# Antibody Fv design against a plant proteinase inhibitor

Target, a proteinase inhibitor from Mesangiospermae: MALINCAGKASWPELLGVQGEVAEATVERENTGVGAVIVLEGSIVDAQFRCDRVRIWVDESGIVTRVPQIG

Starting Fv, numbered sequentially along each chain: VH: EVQLVESGGGLVKPGGSLKLSCAASGFTFSDYNMSWVRQTPEKRLEWVAMIRKDGSRKYYPDSVKGRFTISRDNAKNTLYLQMSSLRSEDTAMYYCARLSKDVVLDYWGQGTLVTVSA VL: DIQMTQSPASQSASLGESVTITCLASQTINDYLAWYQQKPGKSPQLLIYAADNLADGVPSRFSGSGSGTKFSFKISSLQAEDFVSYYCQQYKRFPFTFGGGTKLEIK

The two are predicted to dock like this:
Amino acid sequence: MALINCAGKASWPELLGVQGEVAEATVERENTGVGAVIVLEGSIVDAQFRCDRVRIWVDESGIVTRVPQIG
Amino acid sequence: EVQLVESGGGLVKPGGSLKLSCAASGFTFSDYNMSWVRQTPEKRLEWVAMIRKDGSRKYYPDSVKGRFTISRDNAKNTLYLQMSSLRSEDTAMYYCARLSKDVVLDYWGQGTLVTVSA
Amino acid sequence: DIQMTQSPASQSASLGESVTITCLASQTINDYLAWYQQKPGKSPQLLIYAADNLADGVPSRFSGSGSGTKFSFKISSLQAEDFVSYYCQQYKRFPFTFGGGTKLEIK
């Protein structure tokens, strides 16, 4: 049961309800190996898993709606 | 040497319109989110608007939503605030401010005064 | 909206003393809190971000602490230039909101 082991912090449950721009900054500061991407809820995204990306799902007010995580 | 210089303030009657400008220098303007913050005569600080570095999203508090529009021209290193349907409670010193990479207001301009009076 | 309650509204102190200013948030803001100094006739200047990190160039006599809903800002060994106004601000989410300010006056 060895999972793909991406380097550094992989999940940010504490960012639920935070402004997307603040979450973006926090993710990139706490894991310098990832790029954060703001994604509006309802957007079509590919299913590819990437160790260098964190999708930050937001509502129309820009508020984080899902726990940000590497993927 | 980060500099933000606001202009365009003045006296305007209720219901009127005014457009503020902020000239930015000393940093790569297109790398930074930008904001307007105002200070009322009672010295309260109120956030007014924010725009992402690429202009892709704009945010406003309910008090100005629908009346104010933030915009930017990254080729001219200039931030704007278009204000319409002005009210006496919009009287304030309006500051242009930069958001750091950590989304804190790290540099502020000197402000431009907007007075809304009959 | 997240409300910030700052106290006291004004405070008198003497040179060389220490003062503490408090901000209370109406809901948790984690550590997304900044402190600003404003001299008369000037715009605010950032002193502290993330509750306890000094901004570049800020003297070490300034400090901040707290998390969640209660935050403190302290000035040790007050200098003449410190007798100005101070504001806290939450930046967890929009709308950004500020405390009502504290005017520090020389006794």

All structures and effects here are computed, and none is measured by experiment.

## Round 1

Consider heavy-chain R57->G / light-chain N30->L. Relative to the incumbent, the starting design, predicted affinity is sharply lowered. R57, in CDR-H2, hydrogen-bonds to the backbone of target E60, which glycine has no side chain to reach. N30, in CDR-L1, only grazes target E14 and V18. The variant cannot be placed reliably, and the two effects are not separated.

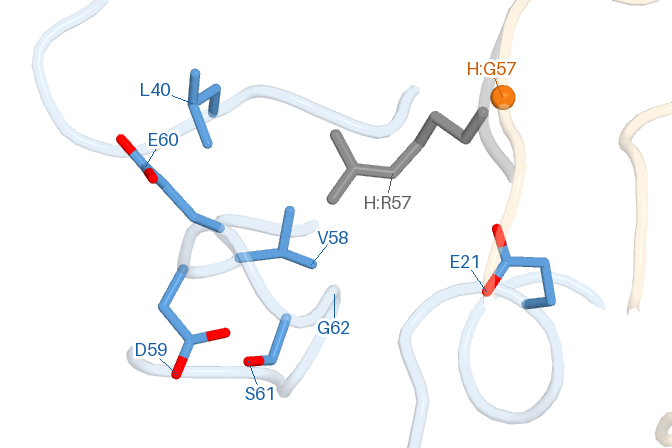
Heavy-chain R57->G laid onto the earlier pose near target E60 and S61, with the old side chain gray, the new one orange and target residues blue. These views use one predicted model apiece and draw its polar contacts as dashes; the text goes by what most predictions agree on, which may be fewer bonds.

## Round 2

For this binder, heavy-chain R57->I greatly hinders predicted binding. Again no dependable pose emerges. Isoleucine has neither the charge nor the hydrogen-bond donors of arginine, so it probably suits the acidic loop around target E60 poorly.

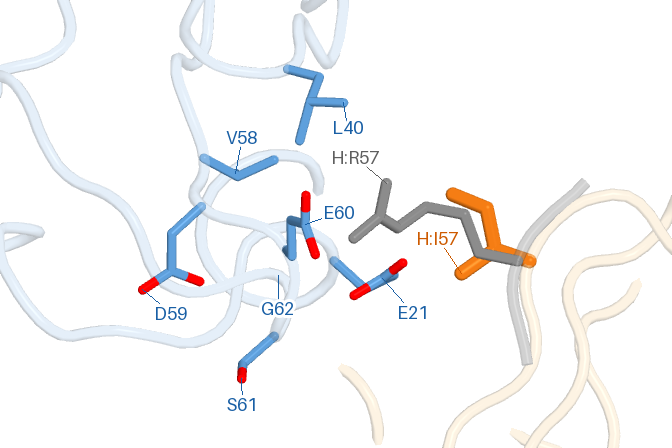
Heavy-chain R57->I laid onto the earlier pose beside target D59, E60 and S61.

## Round 3

The heavy-chain R52->K / Y59->N mutant looks like a step backward in predicted binding. In CDR-H2, R52 forms salt bridges with target E21 and E24; lysine keeps only the one to E24. Y59 hydrogen-bonds to target E21 and rests against E21, S61 and G62, whereas the shorter asparagine just brushes E21. New contacts, heavy-chain R57 with target E21 and light-chain R93 with target G17, apparently do not compensate.

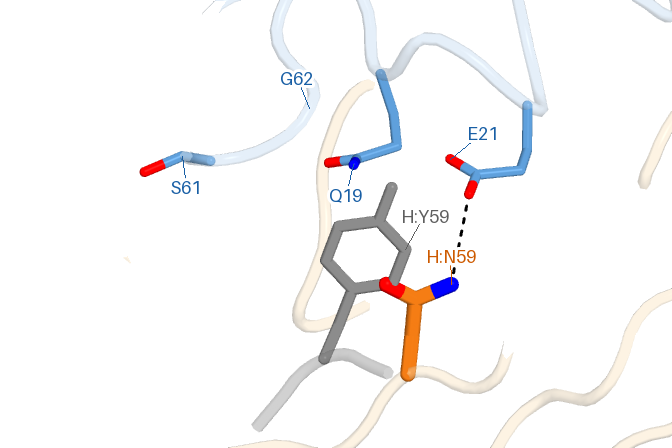
Heavy-chain Y59->N with target Q19, E21, S61 and G62.

## Round 4

Next is heavy-chain Y59->K / light-chain F94->M. Predicted call: greatly reduces binding. Despite its complementary charge, K59 hardly engages target E21. In CDR-L3, M94 retains the phenylalanine's packing and backbone hydrogen bond with target Q19.

Heavy-chain R57 picks up target E21 and I38, but heavy-chain R52 lets go of E21 and light-chain Y32 loses its hydrogen bond to target T26. The contacts suggest the missing tyrosine is costly, though M94 may contribute.

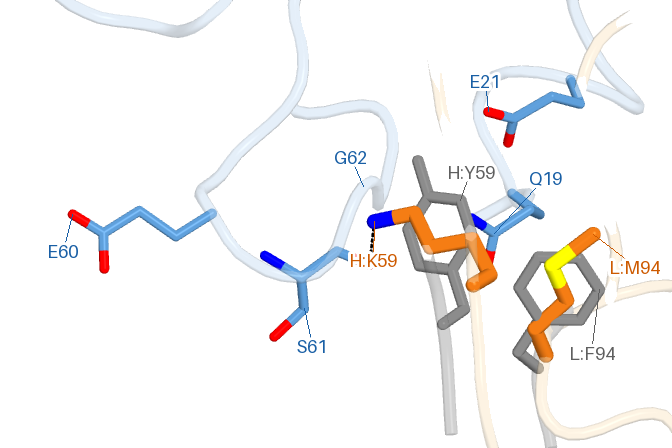
Heavy-chain Y59->K / light-chain F94->M near target Q19, E21 and S61.

## Round 5

In the heavy-chain R52->F / Y59->F variant, the modelled bond with the target is far weaker than in the incumbent. No credible pose is found. The mutations remove the charge that pairs with target E21 and E24 and the hydroxyl that bonds to E21. Those carboxylates would face nonpolar rings, a plausible reason for the loss.

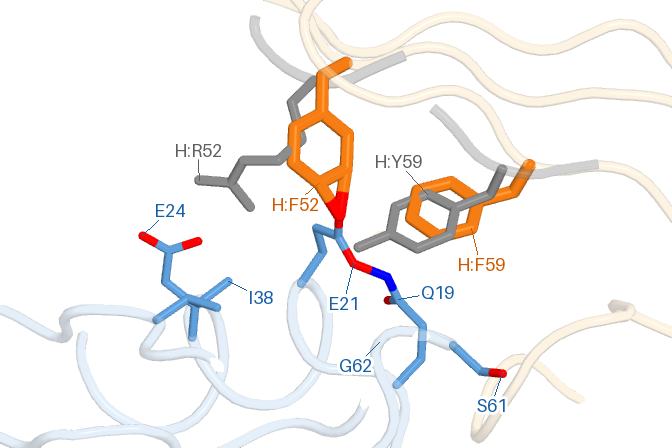
Heavy-chain R52->F / Y59->F around target E21, E24 and S61.

## Round 6

Consider heavy-chain R52->K / light-chain Y32->F. Relative to the incumbent, predicted affinity is raised. With heavy-chain Y59 present, K52 keeps the salt bridges to target E21 and E24. F32, in CDR-L1, gives up the hydrogen bond to target T26 but still lies against V18 and V22, a nonpolar patch suited to a plain ring.

Light-chain N30 gains a hydrogen bond to the backbone of target E14, while heavy-chain Y59 slips off target G62. Neither mutation can be credited alone, and both enter the new incumbent.

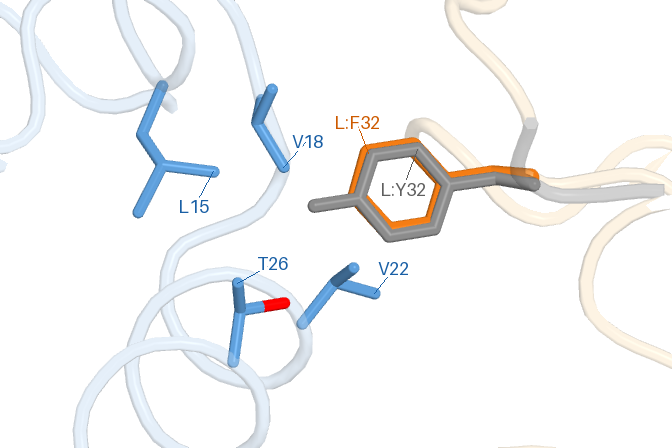
Light-chain Y32->F with target L15, V18, V22 and T26.

## Round 7

For this binder, light-chain R93->E strongly hinders predicted binding. R93, in CDR-L3, hydrogen-bonds to the backbone of target G17 and lies across Q19 and I63. Glutamate is shorter, cannot donate that bond and brings negative charge to an acidic target. These may be costs, although the variant's pose is too uncertain to tell.

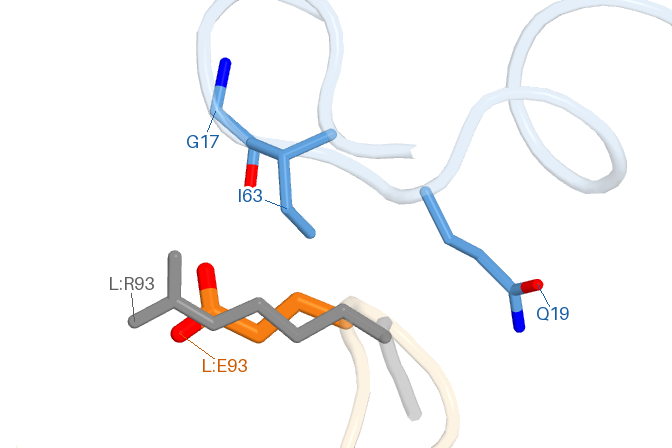
Light-chain R93->E near target G17, Q19 and I63.

## Round 8

Honestly, the heavy-chain K52->R / Y59->T mutant looks like a setback in the prediction. R52 keeps the salt bridges to target E21 and E24 but lacks the lysine's packing against E21. T59 makes no lasting contact, so the tyrosine's hold on E21 disappears. As in rounds 3 and 4, heavy-chain R57 pairs with E21 without rescuing the design.

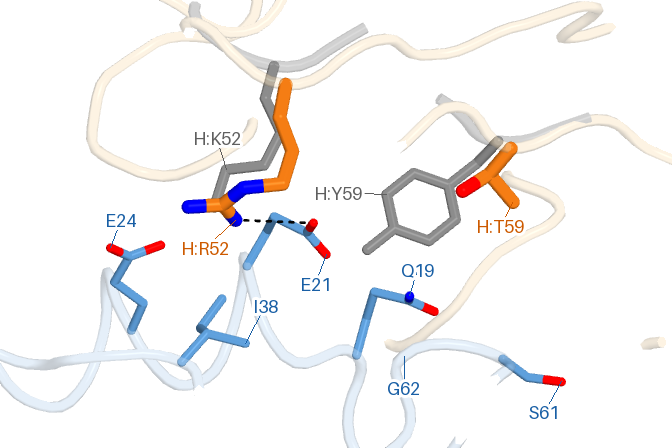
Heavy-chain K52->R / Y59->T around target E21, E24 and S61.

## Round 9

Next is light-chain F32->Y / K92->W. Predicted call: greatly reduces binding. F32 covers target V18 and V22, while K92, in CDR-L3, leans on V18 and bonds backbone to backbone with target Q19. The variant has no trustworthy pose. Since earlier designs accommodate Y32, crowding by tryptophan is the likelier cause, but it is not isolated.

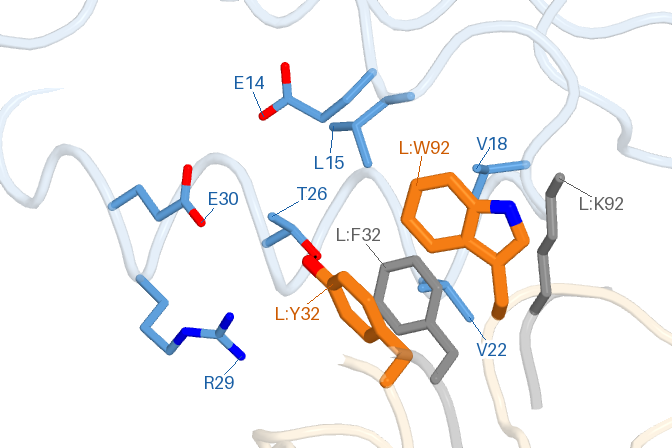
Light-chain F32->Y / K92->W near target V18, V22 and T26.

## Round 10

In the light-chain F32->Q variant, the computed bond with the target is far weaker than in the incumbent. Glutamine only skims target V18, V22 and T26, and light-chain N30 loses its hydrogen bond to target E14. A flexible polar side chain seems a poor substitute for a ring covering these valines.

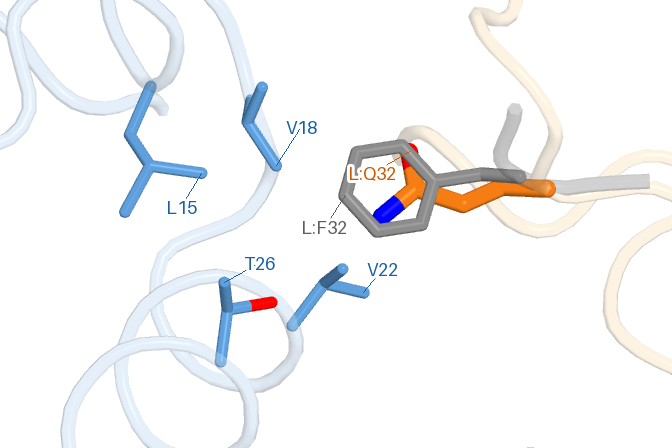
Light-chain F32->Q with target L15, V18, V22 and T26.

## Round 11

Consider heavy-chain R57->S / light-chain R93->E. Relative to the incumbent, predicted affinity is sharply lowered. R57 now sits only loosely by target E21 and the D59 to G62 stretch, while R93 engages target G17, Q19 and I63. No reliable pose results. R93->E alone already does this, so little is learned about serine.

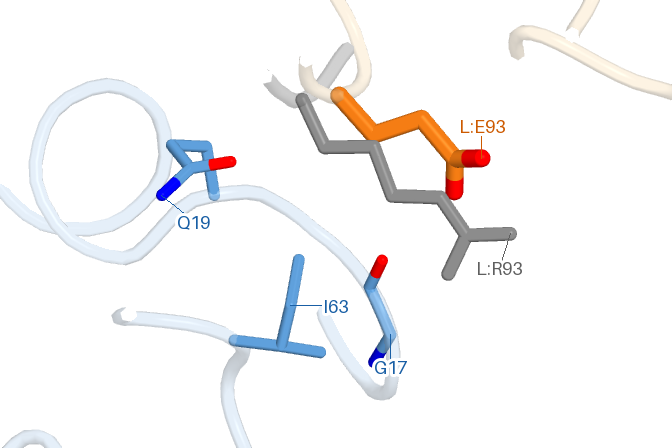
Light-chain R93->E beside target G17, Q19 and I63.

## Round 12

For this binder, light-chain K92->N / F94->D severely hinders predicted binding. Both original residues hydrogen-bond to target Q19 through their backbones, with K92 also resting on V18 and F94 on Q19. The variant's placement is uncertain. Short polar side chains could in principle keep the backbone bonds, so lost packing and a more negative charge are likelier explanations.

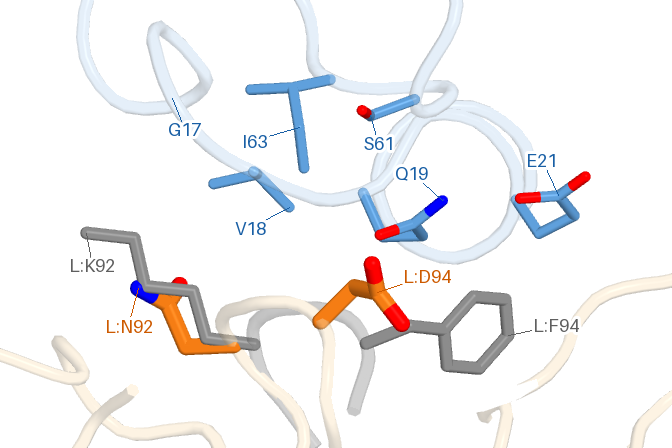
Light-chain K92->N / F94->D laid onto the earlier pose near target V18, Q19 and E21.

## Round 13

The light-chain F32->L / R93->P mutant looks like a big step backward in predicted binding. It does not settle convincingly on the target. Leucine offers target V18 and V22 no flat ring. Proline cannot replace the arginine's reach to target G17, Q19 and I63, and may distort CDR-L3. Either change could be responsible.

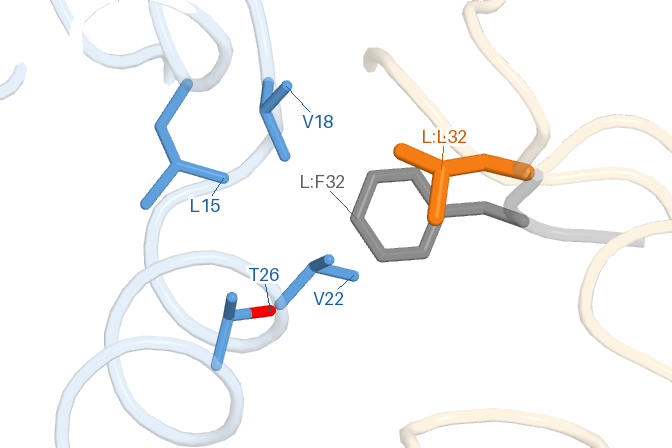
Light-chain F32->L near target L15, V18 and V22.

## Round 14

Next is heavy-chain V103->M / light-chain R93->E. Predicted call: enhances binding. In CDR-H3, M103 contacts target E21 and V22, as valine does. E93 loses the hydrogen bond to target G17 and has only glancing contact with Q19 and I63. Light-chain F32 now also reaches target L15.

R93->E alone fares badly on this same incumbent in round 7, so the gain appears to come from methionine. Its longer, flexible side chain may fit the target helix better, though its unchanged partners do not establish this. Both mutations are carried forward.

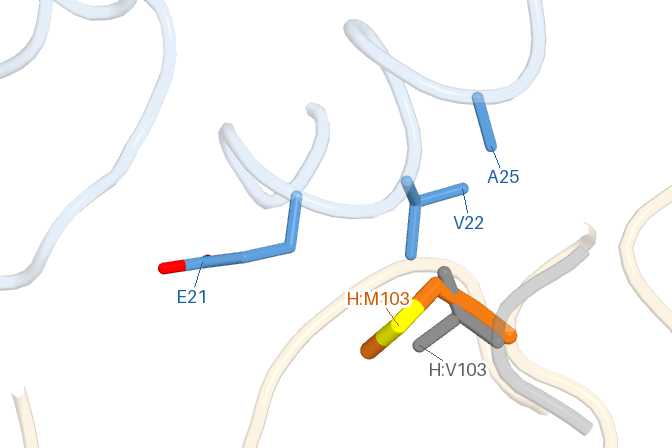
Heavy-chain V103->M with target E21, V22 and A25.

## Round 15

In the light-chain E93->K variant, the predicted bond with the target is stronger than in the incumbent. Lysine restores the packing against target Q19 and I63 that glutamate lacks. No salt bridge appears, so its long aliphatic stem probably matters, perhaps helped by a positive charge facing an acidic target. This becomes the incumbent.

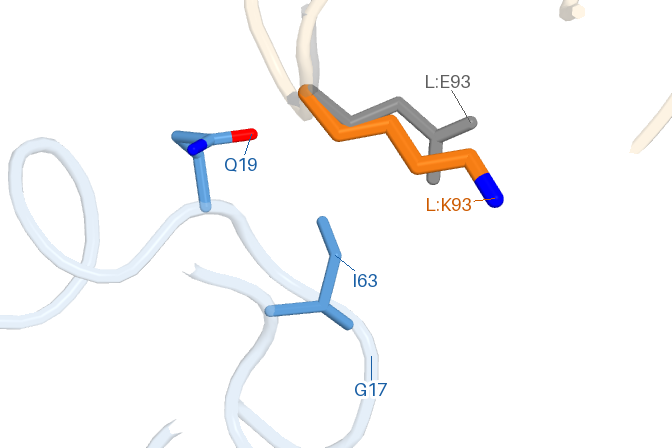
Light-chain E93->K with target G17, Q19 and I63.

## Round 16

Consider heavy-chain R57->K / light-chain Y91->R. Relative to the incumbent, predicted affinity is lowered. R57 hydrogen-bonds to the backbone of target E60 in this incumbent, and lysine scarcely reaches it. In CDR-L3, Y91 only grazes target V22, while R91 puts positive charge close to target R29. The lost bond and the repulsion may both count, outweighing a new contact between light-chain F96 and target V22.

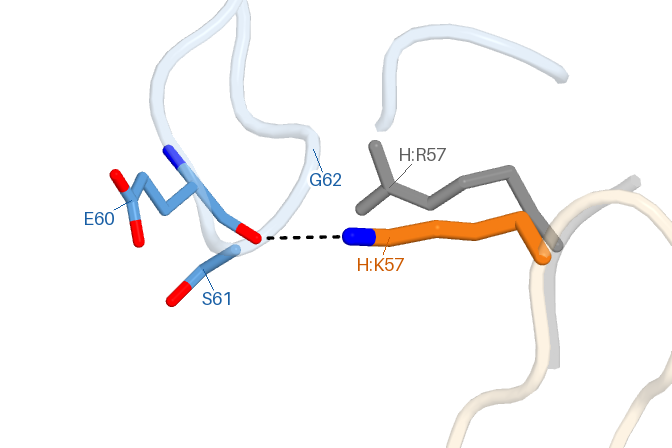
Heavy-chain R57->K beside target E60, S61 and G62.

## Round 17

For this binder, light-chain F94->H greatly hinders predicted binding. Histidine keeps both the backbone hydrogen bond and the packing with target Q19. Light-chain K93 loses its packing against Q19, while heavy-chain Y59 gains contact there and heavy-chain K52 regains its salt bridge to target E24. A more polar ring may fit less well, but these contacts do not explain so large a drop.

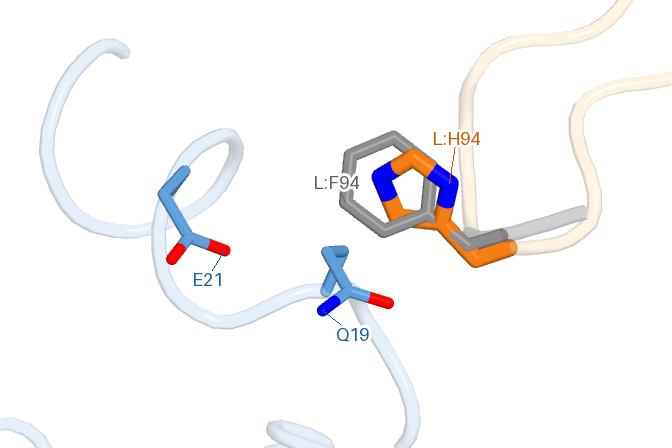
Light-chain F94->H with target Q19 and E21.

## What the predictions favor

The best design is that of round 15, with heavy-chain R52->K / V103->M and light-chain Y32->F / R93->K. It has a confidently modelled interface and is predicted to bind far better than the start.

Final Fv: VH: EVQLVESGGGLVKPGGSLKLSCAASGFTFSDYNMSWVRQTPEKRLEWVAMIKKDGSRKYYPDSVKGRFTISRDNAKNTLYLQMSSLRSEDTAMYYCARLSKDMVLDYWGQGTLVTVSA VL: DIQMTQSPASQSASLGESVTITCLASQTINDFLAWYQQKPGKSPQLLIYAADNLADGVPSRFSGSGSGTKFSFKISSLQAEDFVSYYCQQYKKFPFTFGGGTKLEIK

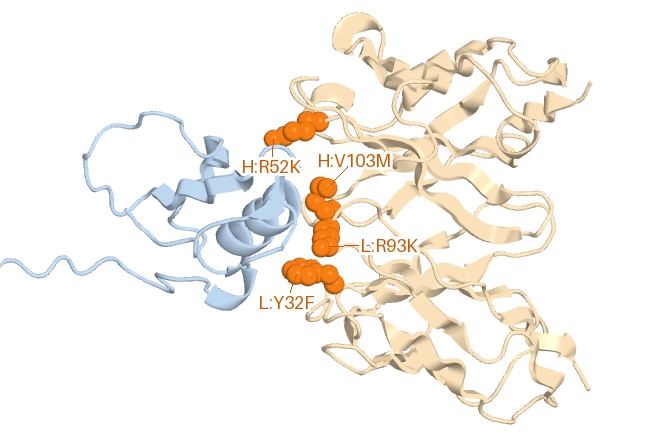
The whole final complex, with the target pale blue, the binder pale orange and side chains that differ from the start as orange spheres.

On the heavy chain, the predictions favor a basic residue at 52 and tyrosine at 59, together holding target E21. Every variant replacing Y59 loses ground, though each carries another mutation too. R57 suits the backbone of target E60, and methionine is preferred at 103, against E21 and V22. D102 forms a salt bridge with target R29 in both the starting and final designs, but is never varied.

On the light chain, they favor an aromatic ring at 32, with phenylalanine covering target L15, V18 and V22, and N30 nearby bonding to the E14 backbone. K92 and F94 hold target Q19 through backbone hydrogen bonds while their side chains rest on V18 and Q19. Position 93 favors a long basic side chain across Q19 and I63.

The predictions argue against isoleucine at heavy-chain 57, glutamine at light-chain 32 and histidine at light-chain 94. Glutamate at light-chain 93 is tolerated alongside heavy-chain M103, yet lysine still does better. Paired mutations also caution against stripping the polar groups that face target E21, placing tryptophan at light-chain 92, or bringing positive charge near target R29.